# Reading a minibinder's interface with Hydra DHX8, mutation by mutation

Our target is ATP-dependent RNA helicase DHX8-like isoform X1 from Hydra vulgaris, or possibly one domain of it: MEELRQLEFLSLLSKVCTELENHLKINDKTLAEFIIMLASKSKTVKGFKSQLYKNGAEFPDSLILNLHRLTKHLHPVCPSKREVSVLY

And here is our starting design, a 90-residue minibinder: QARALLKYFRYMRKTKMDLKSFKKFAKFIINAYFALLLFRNGSGNSGSSLADLAESIDKFFSSLENDGLSYDEIESLFEKLLDEIDRVAA

A model of the two together, with the target as the first chain:
Amino acid sequence: MEELRQLEFLSLLSKVCTELENHLKINDKTLAEFIIMLASKSKTVKGFKSQLYKNGAEFPDSLILNLHRLTKHLHPVCPSKREVSVLY
Amino acid sequence: QARALLKYFRYMRKTKMDLKSFKKFAKFIINAYFALLLFRNGSGNSGSSLADLAESIDKFFSSLENDGLSYDEIESLFEKLLDEIDRVAA
Repeated sequence: MEELRQLEFLSLLSKVCTELENHLKINDKTLAEFIIMLASKSKTVKGFKSQLYKNGAEFPDSLILNLHRLTKHLHPVCPSKREVSVLY
Repeated sequence: QARALLKYFRYMRKTKMDLKSFKKFAKFIINAYFALLLFRNGSGNSGSSLADLAESIDKFFSSLENDGLSYDEIESLFEKLLDEIDRVAA
């Protein structure tokens, strides 16, 4: 169901915002959404780090690992390219 | 509102973050907010405003490659760009 996927995404978004606030003292939905979009472009933490660095987000490795875990392991339903477009 | 992020930018400035990292963080914020505007207006009628914003972003990013800019100058340019983003988003 599309509603379940949207609820799961909003939960992921909230958790990513919490990680940003904890590590960088920034709570911003747009930054969190962008991070989730970058995570969708790679299956590995190394690729995710590369995407973040390419876009200027040179985060500490602990934050990158937590964000990768949130997007890949705790929230196994990855949004499709179409679902990402609907969110933006 | 993108302008609200100035408080975080100023906080990052007051930490021991080096100037190069400071520039990259500014770039990250701008990339994220422009991506949002593209999705909101990807099929919309705001194409000329987005083109003007893209040009302003390119100029800002080019300015960041200039080693002669101070923290104050970067913050001023960033503030103006955030205001433009908020105006286009309105």

Let's look at the site. The target's helices present the nonpolar L31, F34, I35 and M37, along with T30 and E33. Two target loops flank them, one carrying K25, I26, N27 and D28, the other running from G56 to F59, just after N55. The binder meets this surface with its first two helices.

Every structure and outcome here comes from prediction, and none from measurement. Each trial mutates the working design, meaning the best so far, and is judged against it.

## 1. N31Y+L36F

We begin with N31Y+L36F, which is predicted to weaken binding. On binder helix 2, N31 rests against the target's F34 and hydrogen-bonds to its N55 backbone, while L36 meets target T30 and Y88. The variant cannot be placed reliably. The rings may be too bulky, or the hydrogen bond may be missed, but we can't separate the two mutations.

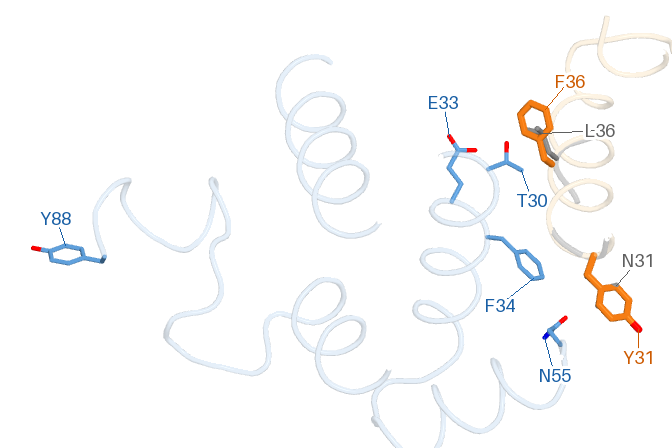
N31Y+L36F near target T30, E33, F34, N55 and Y88, with old side chains gray, new ones orange and target residues blue. Here and below, any dashes link polar atoms that lie close in one sampled model; a bond that most other predictions lack is treated as absent in the text.

## 2. Y33D+R40N

With Y33D+R40N, we expect a much weaker binder, and no dependable pose emerges. Both positions lie on binder helix 2. R40 has no lasting contact, but Y33 hydrogen-bonds to target D28 and leans on T30. That makes Y33D the likelier cause, since it would put a negative charge near another aspartate.

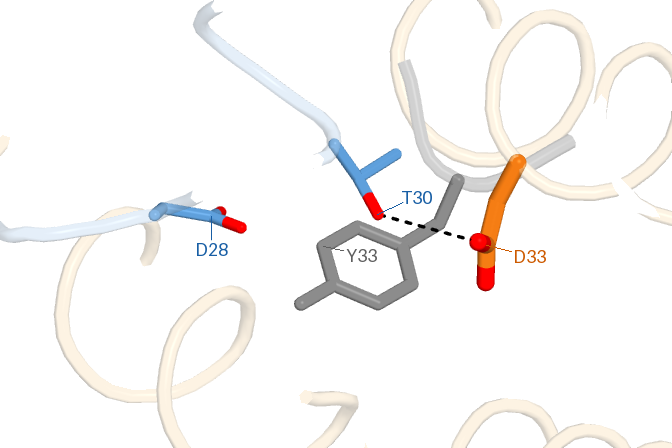
Y33D beside target D28 and T30.

## 3. F28Y

F28Y is predicted to weaken binding sharply. Consider where this helix 2 ring sits: among the target's L31, F34, I35, N55, G56, A57 and F59. Tyrosine adds only a hydroxyl, yet the pose becomes uncertain. Presumably this snug, largely nonpolar pocket has neither room nor a partner for it.

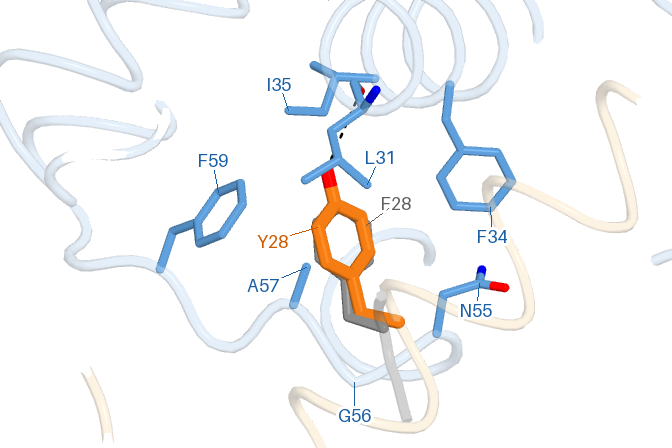
F28Y among target L31, F34, I35, A57 and F59.

## 4. A4Q+L77A

A4Q+L77A is predicted to strengthen binding. On binder helix 1, A4 makes no regular contact, whereas the longer Q4 hydrogen-bonds to target D28. Position 77, on helix 4, stays out of the interface either way. The binder's L36 also picks up target F34 and M37. The new hydrogen bond is a tempting explanation, though neither mutation is tested alone. We carry both forward.

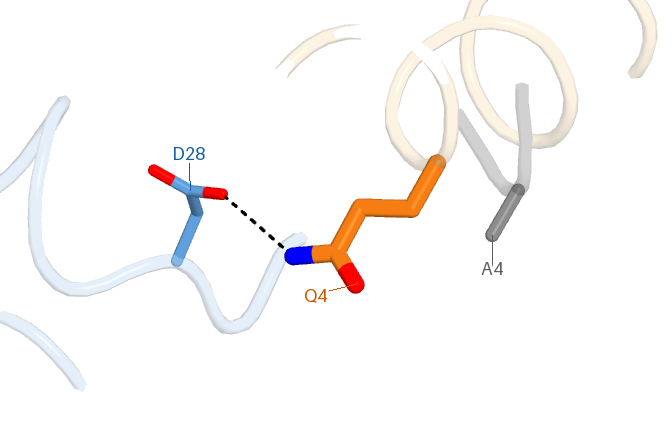
A4Q next to target D28.

## 5. Y11R

Y11R is expected to give a stronger binder. In the working design, this helix 1 tyrosine has no consistent hold on the target. Arginine lies along target K25 and hydrogen-bonds to the backbone of L24 and K25. Its long reach and several donors suit exposed carbonyls, which probably explains the gain. R11 joins the working design.

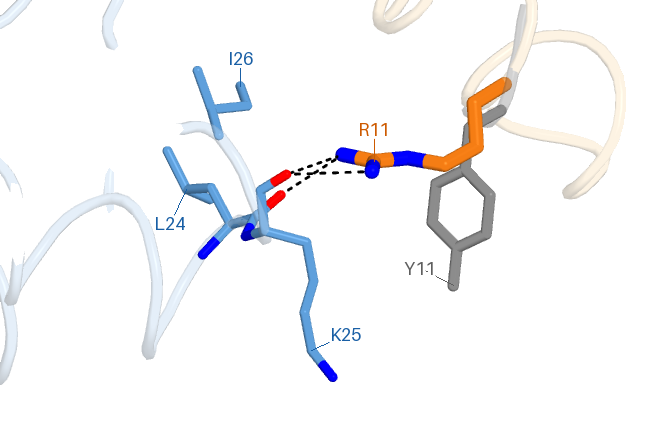
Y11R with target L24, K25 and I26.

## 6. L5V+Y8D+A32L

For L5V+Y8D+A32L, the prediction is far weaker binding, with no trustworthy placement. On binder helix 1, L5 touches target D28, and Y8 covers I26 while hydrogen-bonding to the N27 backbone. On helix 2, A32 sits against target L31 and F34. Trading a ring for an acid could hurt, as could forcing leucine into an alanine's space.

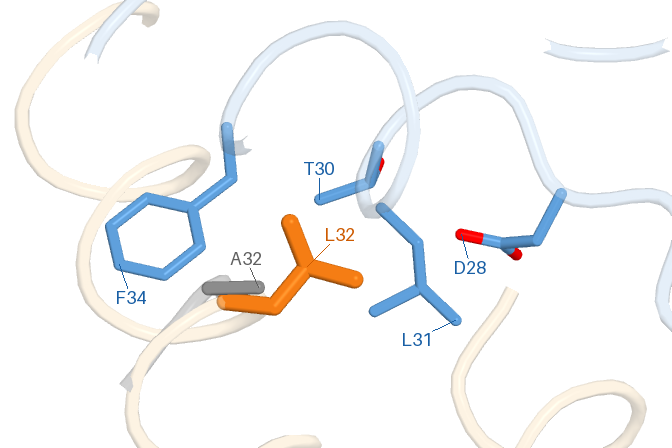
A32L, with the variant laid onto the earlier design's pose, near target D28, T30, L31 and F34.

## 7. L5K+A32V+L36M

L5K+A32V+L36M is expected to be a much weaker binder. K5 only grazes target D28, V32 adds target T30 to alanine's contacts, and M36 keeps leucine's partners. But the binder shifts. Although its F9 gains target D28 and its F28 gains N55, F28 loses F34 and I35, and K24 no longer rests against E58. Perhaps valine props the helix away from the pocket, though any of the mutations could contribute.

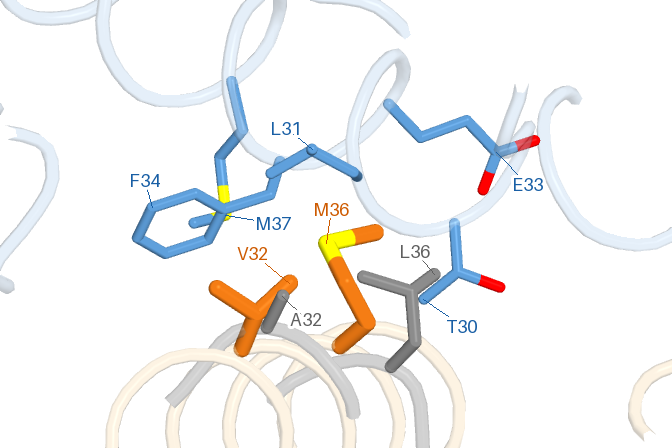
A32V+L36M against target T30, L31, E33, F34 and M37.

## 8. K24R

Next comes K24R, predicted to weaken binding greatly. On binder helix 2, lysine touches target G56 and forms a salt bridge with E58. Arginine keeps the bridge but loses G56, and farther along, the binder's L36 loses target F34 and M37. The charge is unchanged, so we might infer that the broader head group disturbs how the helix sits.

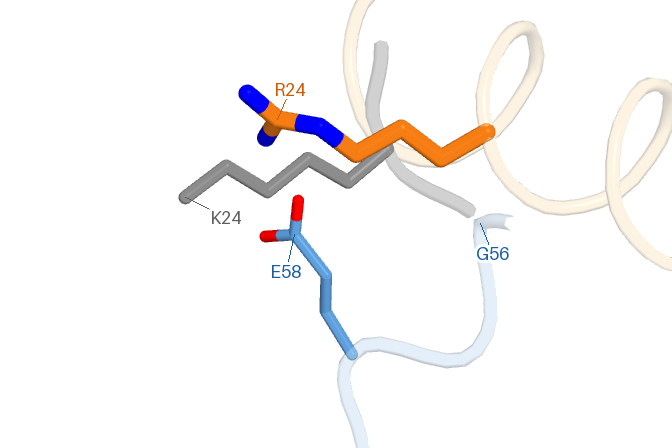
K24R beside target G56 and E58.

## 9. F25H

F25H brings a steep drop in predicted binding. The binder's F25, on helix 2, lies against target I26, a pairing of two hydrocarbon side chains. With histidine, the complex can't be modelled with confidence. A smaller, more polar ring is plausibly a poor cover for isoleucine.

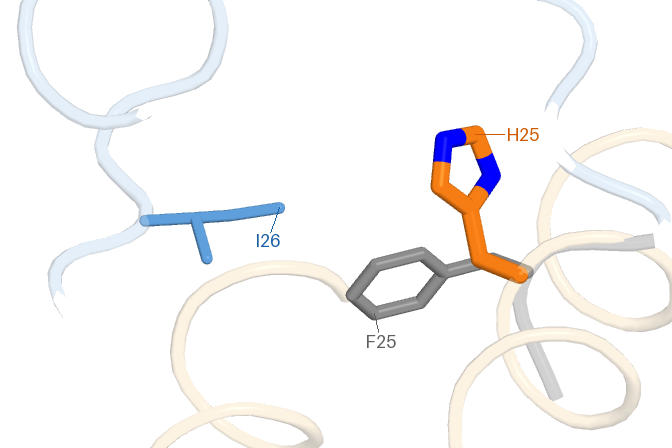
F25H next to target I26.

## 10. I29L

I29L is expected to make a far weaker binder. This helix 2 isoleucine only brushes target L31, and leucine is its isomer, yet the variant has no reliable pose. The contacts don't explain so large an effect.

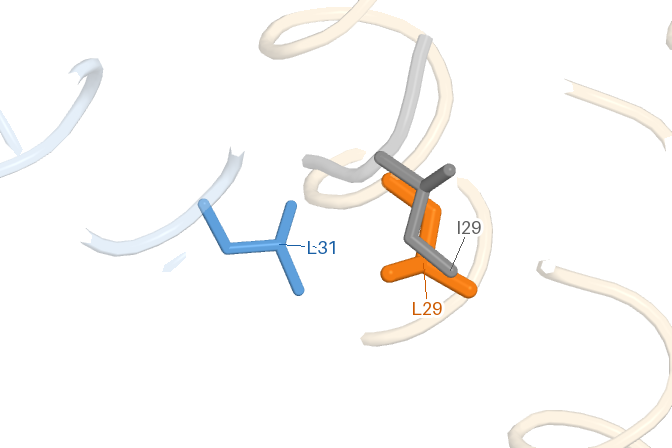
I29L near target L31.

## 11. L36I

L36I is predicted to strengthen binding, so we keep it. On binder helix 2, leucine contacts target T30, E33, F34 and M37, and isoleucine retains all but M37. Notice that the gain comes without a new partner. Branching nearer the backbone may simply fit this surface better, but the contacts can't establish that.

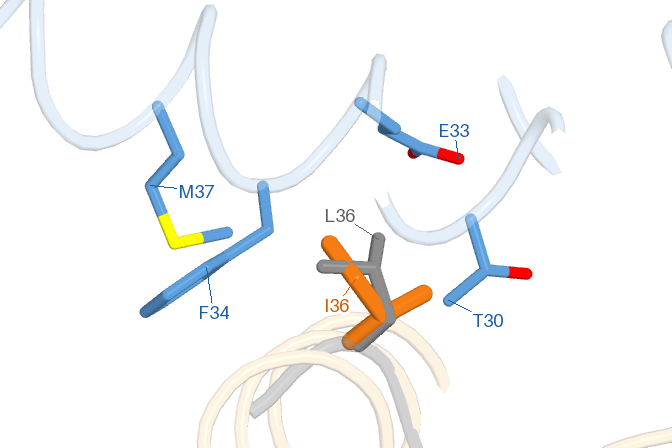
L36I, with the old binder laid onto the new pose, near target T30, E33, F34 and M37.

## 12. L6F+Y8K+K24R

We expect a much weaker binder from L6F+Y8K+K24R. Binder position 6 stays out of contact. K8 forms a salt bridge with target D28 but gives up tyrosine's hold on I26 and N27, and the binder's R11 lets go of target L24 and K25. R24 again keeps target E58 and loses G56. Since K24R was costly alone, we can't assign the whole loss to helix 1.

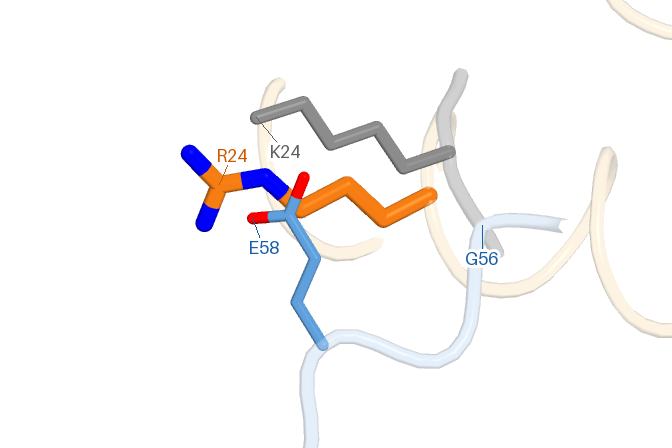
K24R with target G56 and E58.

## 13. Y33N

Y33N is predicted to weaken binding severely. The binder's Y33 now lies across target D28, T30 and L31, and hydrogen-bonds to D28. Asparagine scarcely reaches T30. Elsewhere, binder L5 gains target L31, while binder R40 loses target Y88. Asparagine can make hydrogen bonds too, but it apparently lacks the length and surface needed here.

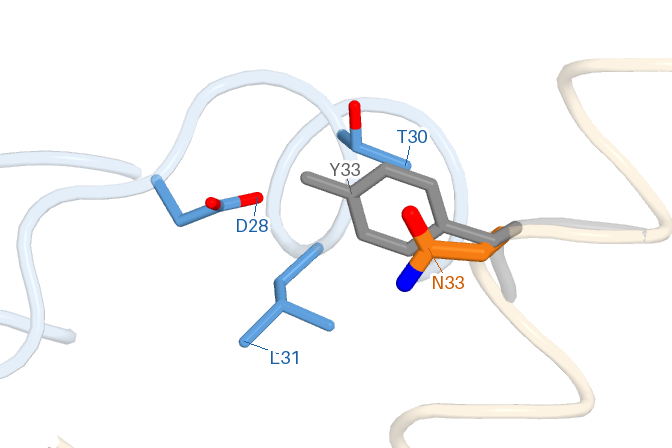
Y33N facing target D28, T30 and L31.

## 14. K20R+N66D

K20R+N66D leaves predicted binding about the same. On binder helix 2, R20 makes a salt bridge to target E58, where lysine had no persistent contact. Position 66, in a binder loop, remains outside the interface. Exposed salt bridges often gain little because water competes for both charges, and that may apply here. The working design stays as it is.

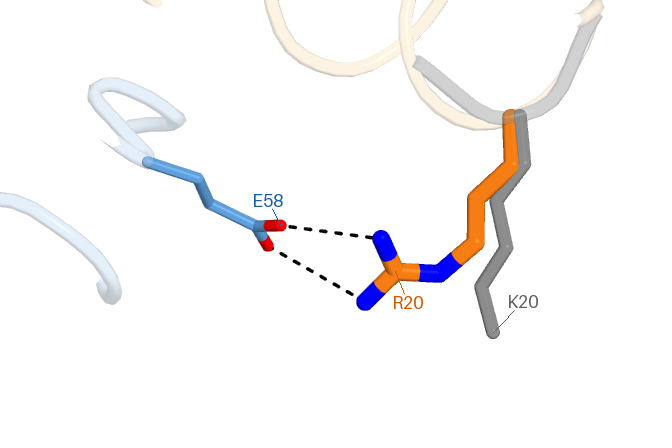
K20R beside target E58.

## 15. F28R

F28R is expected to yield a far weaker binder. Phenylalanine fills the target pocket around L31, F34, I35 and F59, with its backbone hydrogen-bonded to that of N55. The arginine variant finds no convincing pose. Burying a charge is expensive, and together with F28Y, this suggests a pocket that resists larger, more polar side chains.

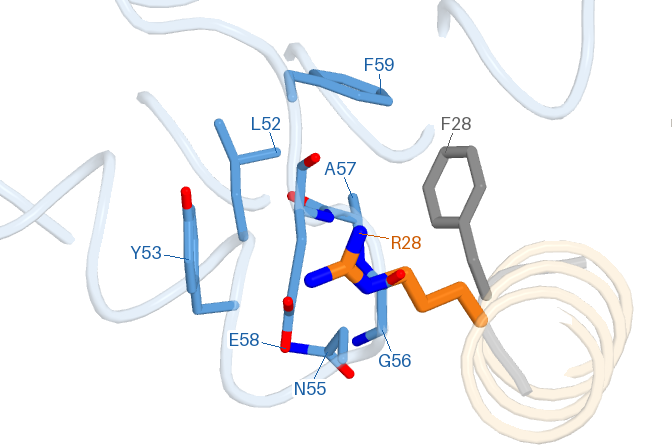
F28R, with the variant laid onto the earlier design's pose, near target L52, Y53 and N55 through F59.

## 16. K24E+I29F+F39E

K24E+I29F+F39E, all on binder helix 2, is predicted to strengthen binding. Where I29 hardly reached target L31, F29 rests against both I26 and L31. E24 still touches target G56 and E58, but like charges now replace the salt bridge. E39 keeps target M37 and gives up K81 and V84. Elsewhere, binder L5 gains target L31, binder F25 loses I26, and binder R40 loses Y88.

The new ring's nonpolar contacts may outweigh those losses, but no variant isolates its contribution. All three mutations go forward.

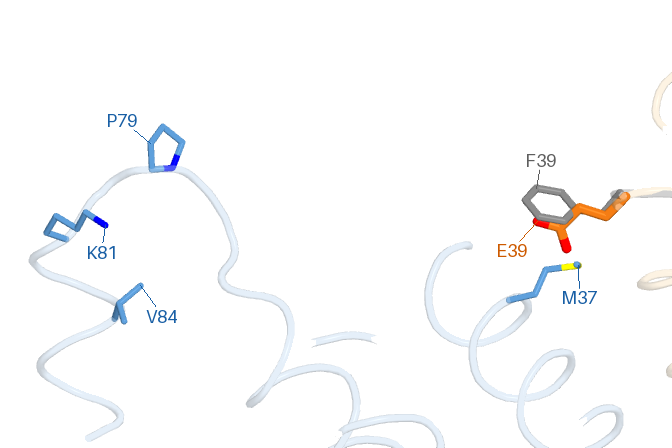
F39E near target M37, P79, K81 and V84.

## 17. Y8I

Y8I is predicted to weaken binding substantially. On binder helix 1, Y8 covers target I26 and hydrogen-bonds to the N27 backbone. With isoleucine, the binder's placement is uncertain. Nonpolar character alone seems insufficient, and the aspartate and lysine variants, though mixed with other mutations, also fit a need for tyrosine's ring and hydroxyl.

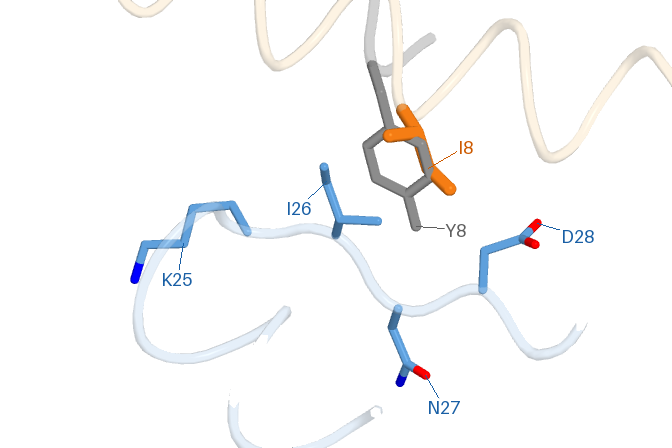
Y8I alongside target K25, I26, N27 and D28.

## What this target wants

The best design overall carries A4Q+Y11R+K24E+I29F+L36I+F39E+L77A. Its interface is confidently modelled, and it is expected to be a far stronger binder than our starting point.

Here is its sequence: QARQLLKYFRRMRKTKMDLKSFKEFAKFFINAYFAILLERNGSGNSGSSLADLAESIDKFFSSLENDGLSYDEIESAFEKLLDEIDRVAA

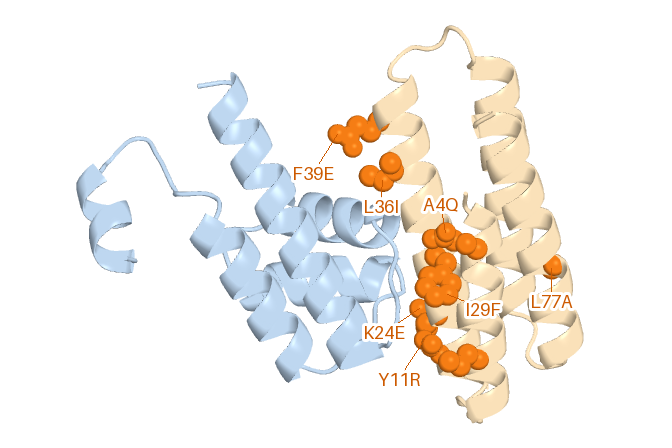
The whole final complex, with the target pale blue, the binder pale orange and side chains that differ from the start as orange spheres.

So what do the predictions favor? On binder helix 2, they favor a closely fitted nonpolar core: F28 in the pocket around target L31, F34, I35 and F59, a small A32, and I36 against target T30, E33 and F34. F29 extends that core to target I26. The evidence for positions 32 and 29 taking these residues comes from combined mutations.

Around the core, they favor side chains with the reach to make hydrogen bonds: Y8 and R11 to the target backbone at L24, K25 and N27, and Y33, perhaps helped by Q4, to target D28. Binder N31 keeps its bond to the target's N55 backbone. The final model also has salt bridges from binder K20 to target E58 and binder R40 to target E33, but charge pairing alone is a poor guide to these outcomes.

The predictions argue against added polarity at binder positions 25 and 28, shorter replacements for the tyrosines at 8 and 33, and possibly extra bulk at 32. They also warn us about swaps that look conservative: K24R and I29L each carry a large predicted cost.